# Mutating a nanobody against an HMA domain-containing protein

The target is an HMA domain-containing protein from a Thermotogota bacterium.

Target sequence: MMNRLHILQFSQQLEESQAREIESLLEKLEGVIQAGVDADAGTLEVEYDDAVVSKFQIADFLKSHGYSVRV

Starting nanobody, numbered sequentially rather than by an antibody scheme: QVQLVESGGGLVQAGGSLRLSCAASGSIPRINAMGWYRQAPGKQRELVAAINIDESPYYADSVKGRFTISRDNAKNTVYLQMNSLKPGDTAVYYCNLAEFRGGRMEKYWGQGTQVTVSS

Folding the sequences together gives this model.
């Protein structure tokens, strides 16, 4: 078991409502422990169990909901 | 509380190199991510590079192949080696440490160090 915390950059500007939505979506994703979105910086800080989910799967999940991050 | 102290900025000719350092002190969480952001005049702050505790790096496309981020976990210090510098790299560079505390994201910032690349 290895928890990771990564910072990822969104490819788009975010509003506060979008930031809160992204956090809510990610907290439901298996393997994600915590997520924080800084709408001003356009970044995602995500803590996850890398035995359960990868940063690429997190990025793909976000893309399916209309949000692109660079990995 | 976490304190971040940056060093290594300066004036350099295009094509040159600089190495930034950032030492974290205080109550350093075991699980954290550290990184470098930059902000040029009239532009928004942008993430340049980040590195987590297991030393997996991220780079912005504009710096890939030229910049290298690394960390010394024993010293809680992150480094940014900047090679092949371009005038467009001119900015104030900020060190960042991110953690989750009590279910909230906490971000800590250094004071910033100026990097100026002359053509």
């Amino acid at each position: 078991m290895m928890n990771r915390l990564h910072i990822l950059q969104f490819s788009q500007q975010l509003e506060e409502s979008q930031a809160r939505e992204i956090e809510s979506l990610l907290e439901k994703l298996e393997g994600v422990i915590q997520a924080g979105v800084d709408a001003d910086a356009g970044t995602l800080e995500v803590e996850y169990d890398d035995a359960v989910v990868s940063k690429f799967q997190i990025a793909d999940f976000l893309k399916s909901h209309g949000y692109s991050v660079r990995v | 509380q976490v304190q971040l102290v940056e060093s290594g900025g300066g004036l350099v000719q295009a094509g040159g190199s600089l190495r930034l350092s950032c030492a974290a002190s205080g109550s350093i969480p075991r699980i954290n991510a550290m990184g470098w952001y930059r902000q040029a005049p009239g532009k928004q702050r942008e993430l340049v590079a980040a590195i987590n505790i297991d030393e997996s790096p991220y780079y912005a496309d504009s710096v890939k192949g030229r910049f290298t981020i690394s960390r010394d976990n024993a010293k809680n210090t992150v480094y940014l080696q900047m090679n092949s510098l371009k005038p467009g790299d001119t900015a104030v560079y900020y060190c960042n440490l991110a953690e989750f505390r009590g279910g909230r994201m906490e971000k800590y910032w250094g004071q910033g160090t100026q990097v100026t690349v002359s053509s």

All structures and binding effects here are computed predictions, not experimental findings.

## N to G at position 32 and D to E at position 54

The binder bearing N to G at position 32 and D to E at position 54 is predicted to stick to the target worse than the starting design, our first baseline. Binder N32, in CDR1, only grazes target L5, while D54, in CDR2, forms a salt bridge with target R4. The variant has no reliable pose, so we cannot tell whether glycine's flexibility or glutamate's extra length is at fault. Neither mutation is kept.

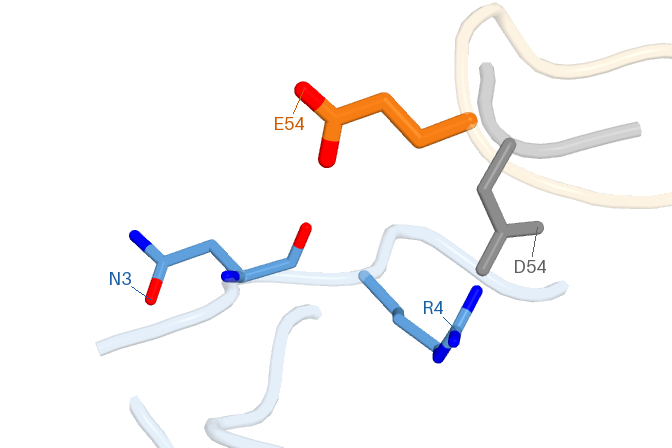
D to E at position 54 near target N3 and R4, with the old side chain gray, the new one orange and target residues blue. The close-ups each come from a single predicted structure, whose polar contacts are dashed; a bond that most other predictions lack is treated as absent in the text.

## M to Y at position 105

Taken on its own, M to Y at position 105 appears to disfavor binding in the model. This CDR3 methionine rests against target G36 and E45. A rigid ring may fit poorly where a flexible chain lies, but the variant cannot be placed with confidence, so that is only a guess. Methionine stays.

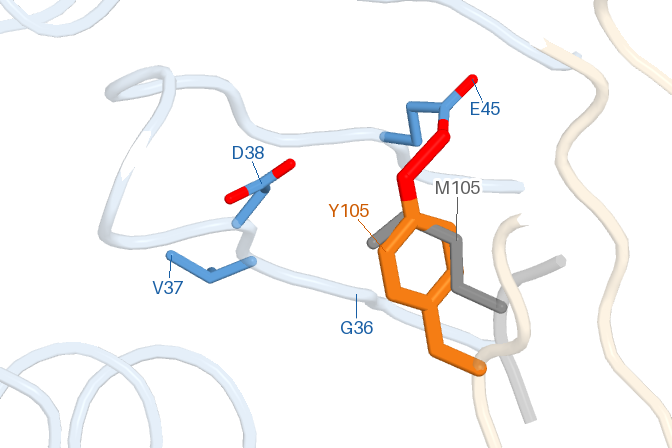
M to Y at position 105, with target G36, V37, D38 and E45.

## E to Q at position 99

If E to Q at position 99 is engineered into this binder, the target is expected to find it a tighter partner. Either CDR3 residue merely brushes target L5, so direct contact does not explain the gain. Elsewhere, binder I31 picks up target N3 and E47, while binder A33 and Y37 lose target L5 and T43, respectively. Removing a negative charge may help near the target's acidic E45 and E47. This variant becomes the baseline.

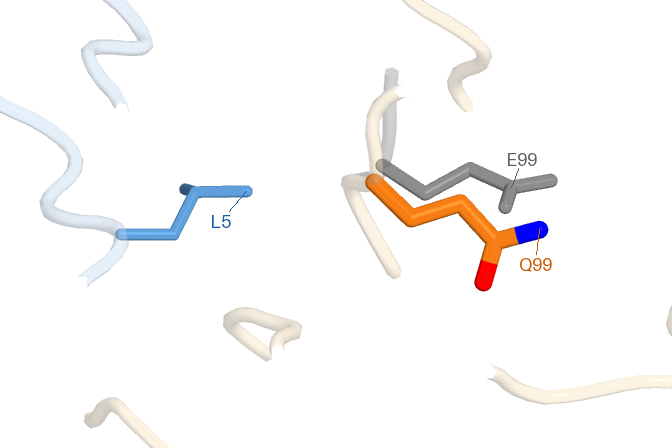
E to Q at position 99, with target L5.

## I to L at position 31 and S to D at position 56

Together, I to L at position 31 and S to D at position 56 boost predicted affinity. Leucine keeps isoleucine's contacts with target N3, L5 and E47 and adds R4. Serine hardly reaches target H6 and K55, whereas aspartate lies against H6 and forms a salt bridge with K55. Binder N52 stops packing against that histidine.

The new charge pair is an attractive explanation, but the mutations arrive together, so neither can claim the credit. Both enter the baseline.

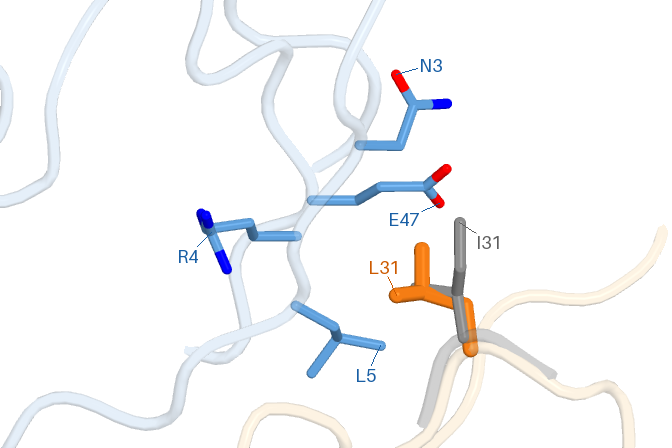
I to L at position 31, with target N3, R4, L5 and E47.

## A to I at position 33

Compared with the baseline, A to I at position 33 produces tighter modelled binding. This CDR1 alanine touches only target I7, while isoleucine spans L5, H6 and I7 along the same strand. The larger hydrophobic side chain probably fills space that a methyl group leaves open. Nearby contacts shift too: binder L47 gains target I7 as binder A50 loses it, and binder A98 and F100 gain target E45 and G36, respectively. The mutation is carried forward.

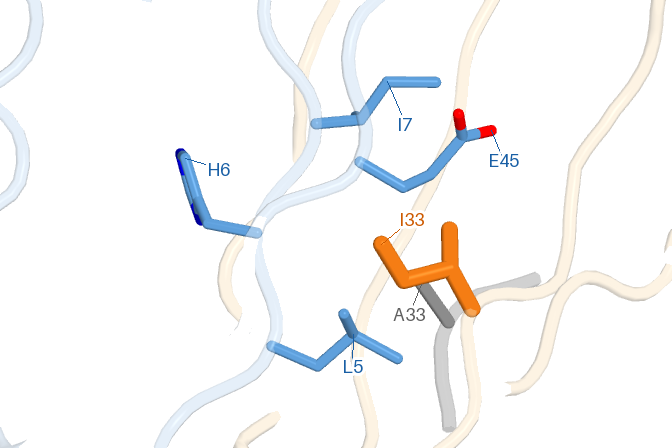
A to I at position 33, with target L5, H6, I7 and E45.

## Y to F at position 58

The binder bearing Y to F at position 58 is predicted to stick about as well as the baseline. Both rings lie against target Q9, R70 and V71, suggesting that the hydroxyl is dispensable. Phenylalanine also reaches target I7, and binder Y59 gains a backbone hydrogen bond to target R70, without evident benefit. Tyrosine stays.

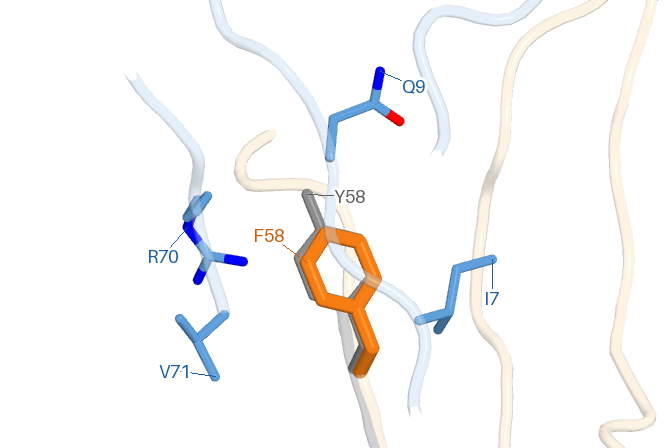
Y to F at position 58, with target I7, Q9, R70 and V71.

## I to T at position 53 and Y to F at position 58

Taken as a pair, I to T at position 53 and Y to F at position 58 appear binding-neutral in the model. Neither residue at 53 makes lasting contact with the target, which may explain its tolerance of a polar side chain. Binder F58 repeats its earlier contacts, and the baseline is unchanged.

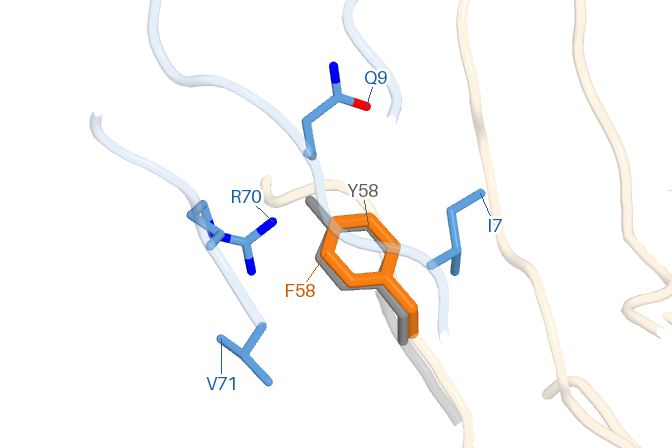
Y to F at position 58 in this double variant, with target I7, Q9, R70 and V71.

## Y to F at position 58 and G to R at position 103

With Y to F at position 58 and G to R at position 103 built in, the binder is expected to be an essentially unchanged partner. Its F58 behaves as before, and arginine, like glycine, only skims target Q34. A new backbone hydrogen bond from binder G102 to target Q34 brings no clear advantage. Neither mutation is adopted.

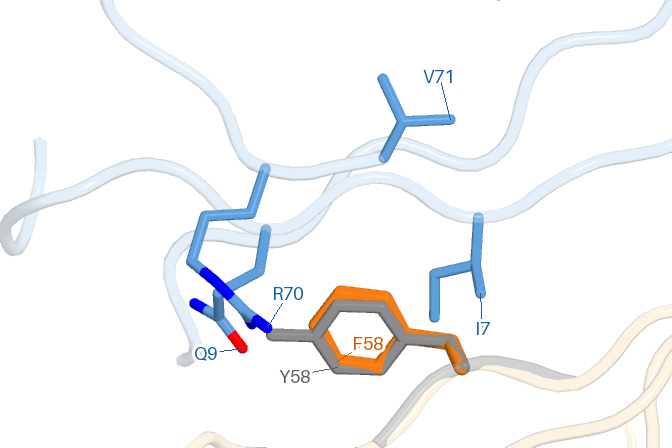
Y to F at position 58 in this pairing, beside target I7, Q9, R70 and V71.

## K to R at position 107

The K to R mutation at position 107 leaves predicted affinity about the same. Lysine forms salt bridges with target D38 and E45 and a hydrogen bond with T43. Arginine keeps the E45 bridge, leans on D38 and hydrogen-bonds to the backbone of target G36 instead. Either positive side chain seems to suit this acidic patch. The baseline keeps lysine.

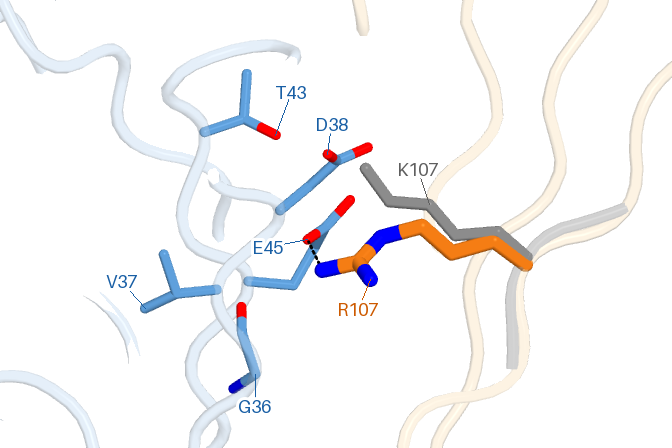
K to R at position 107, with target G36, V37, D38, T43 and E45.

## G to R at position 103

G to R at position 103 alone produces computed binding roughly equivalent to the baseline's. Contact with target Q34 remains marginal. Binder G102 again gains its hydrogen bond, while binder F100 loses target G36 and E45, so small changes may cancel. Glycine stays.

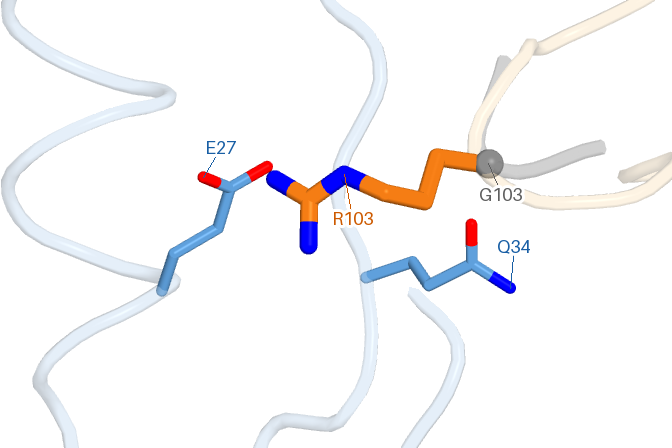
G to R at position 103, with target E27 and Q34.

## E to G at position 55 and R to V at position 101

The binder bearing E to G at position 55 and R to V at position 101 is predicted to hold the target about as well as the baseline. Neither position engages the target steadily, before or after, which probably explains why losing both charges matters little. The variant is set aside.

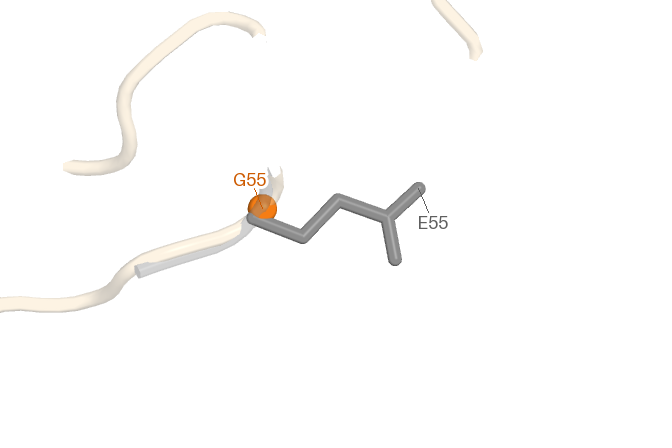
E to G at position 55, with no target residue close enough to draw.

## N to F at position 52 and D to E at position 54

Taken together, N to F at position 52 and D to E at position 54 appear to strongly disfavor binding in the model. Binder N52 hydrogen-bonds to the backbone of target L5. A phenylalanine side chain cannot do this, and it settles against target H6 and I7. At 54, the salt bridge with target R4 gives way to a backbone hydrogen bond.

Losing these polar interactions plausibly outweighs new contacts from binder E55 to target R4 and H6. Both variants containing E54 fare worse, but neither isolates it. The baseline stands.

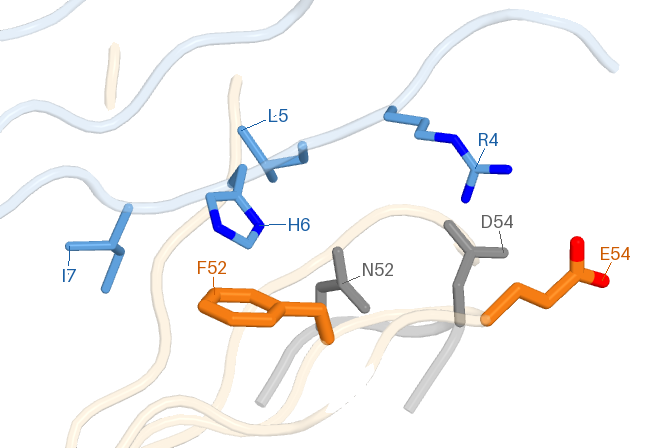
N to F at position 52 and D to E at position 54, with target R4, L5, H6 and I7.

## F to N at position 100

If F to N at position 100 is introduced, the target is expected to find the binder much the same partner. The ring covers target L5, Q34, A35, G36, E45 and E47, whereas asparagine touches Q34 and hydrogen-bonds to E47. That bond, with a new backbone hydrogen bond from binder G103 to target Q34, may offset the lost packing. Broad contact therefore need not make a residue irreplaceable. Phenylalanine remains in the baseline.

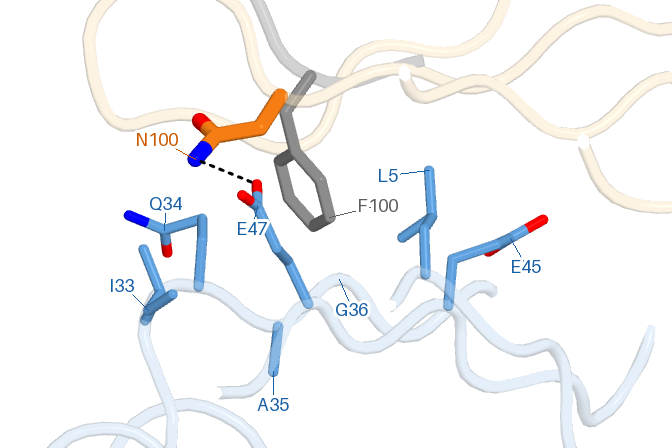
F to N at position 100, with target residues including L5, Q34, G36, E45 and E47.

## N to S at position 32 and F to I at position 100

The mutations N to S at position 32 and F to I at position 100 severely compromise predicted affinity. Position 32 still only grazes target L5. Isoleucine retains just target Q34 from the ring's contacts, and binder K107 loses its hydrogen bond to target T43. Unlike asparagine, isoleucine offers no polar group in exchange for the lost packing. That could explain the drop, although serine's part is unresolved. Both are discarded.

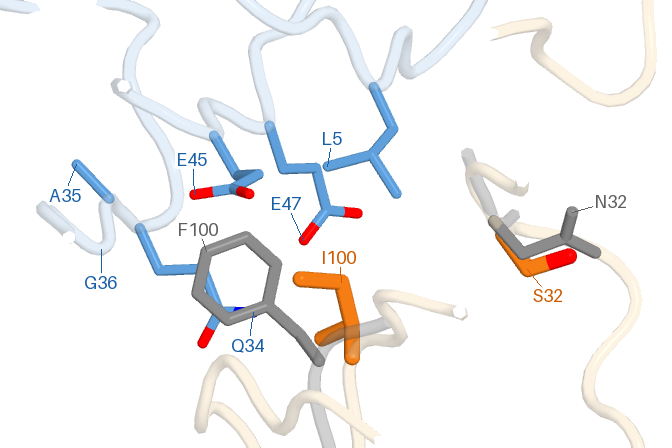
F to I at position 100 and N to S at position 32, with target L5, Q34, A35, G36, E45 and E47.

## L to G at position 31

Against the baseline, L to G at position 31 produces far looser modelled binding. Leucine nestles among target N3, L5 and E47, while glycine scarcely reaches L5. This single mutation shows that the position matters in the model, probably through side-chain packing and perhaps also by restraining CDR1. Leucine stays.

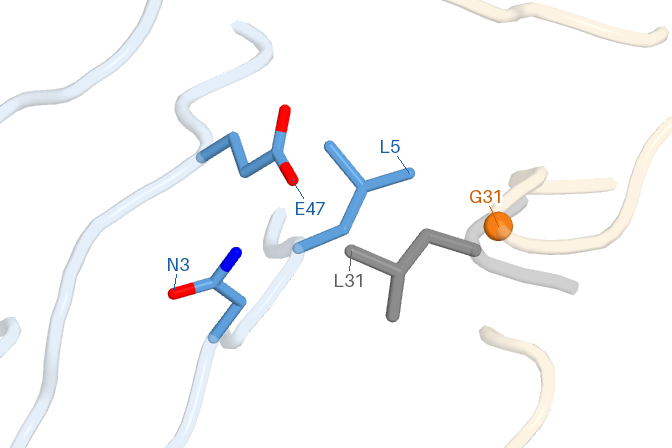
L to G at position 31, with target N3, L5 and E47.

## D to H at position 56 and F to Q at position 100

The binder bearing D to H at position 56 and F to Q at position 100 is predicted to stick far worse than the baseline. It gives up both the negative charge paired with target K55 and the broadly packed ring. With no trustworthy pose, the new contacts are unknown, and the blame cannot be divided. Neither mutation is kept.

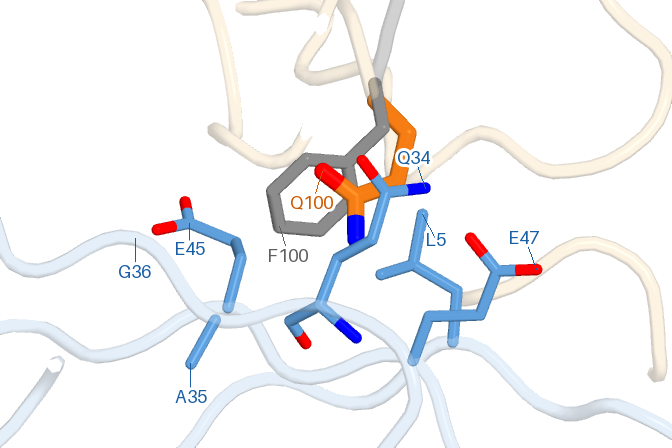
F to Q at position 100, with the variant laid onto the baseline's pose beside target L5, Q34, A35, G36, E45 and E47.

## What this target wants from a binder

The best design combines I to L at position 31, A to I at position 33, S to D at position 56 and E to Q at position 99. It is predicted to bind far better than the start, with a confidently modelled interface.

Final sequence: QVQLVESGGGLVQAGGSLRLSCAASGSIPRLNIMGWYRQAPGKQRELVAAINIDEDPYYADSVKGRFTISRDNAKNTVYLQMNSLKPGDTAVYYCNLAQFRGGRMEKYWGQGTQVTVSS

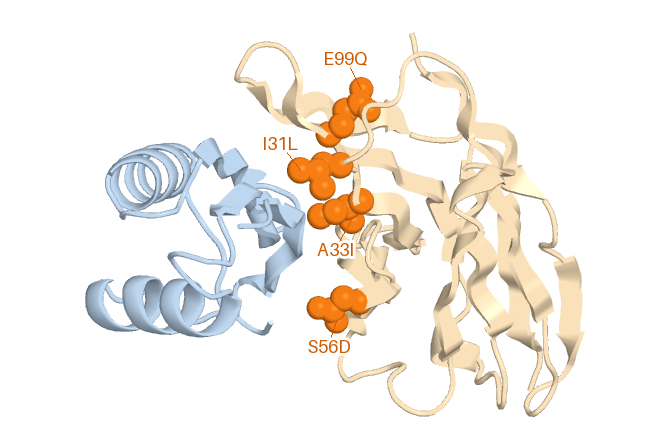
The final complex, with the target pale blue, the binder pale orange and side chains that differ from the start as orange spheres.

The predictions favor substantial aliphatic side chains at binder positions 31 and 33, covering the target strand around L5 and I7. Around that patch, the favored design matches charges: binder D54, D56 and D61 meet target R4, K55 and R70, respectively, and lysine or arginine at binder 107 faces target D38 and E45. Neutral glutamine is preferred to glutamate at binder 99.

Elsewhere on the binder, the predictions accept tyrosine or phenylalanine at 58, and either a packing phenylalanine or a hydrogen-bonding asparagine at 100. The mutations tried at 53, 55, 101 and 103 make little difference. The predictions argue directly against glycine at 31 and tyrosine at 105. From paired mutations only, they also suggest keeping N52, D54 and D56, and avoiding isoleucine or glutamine at 100.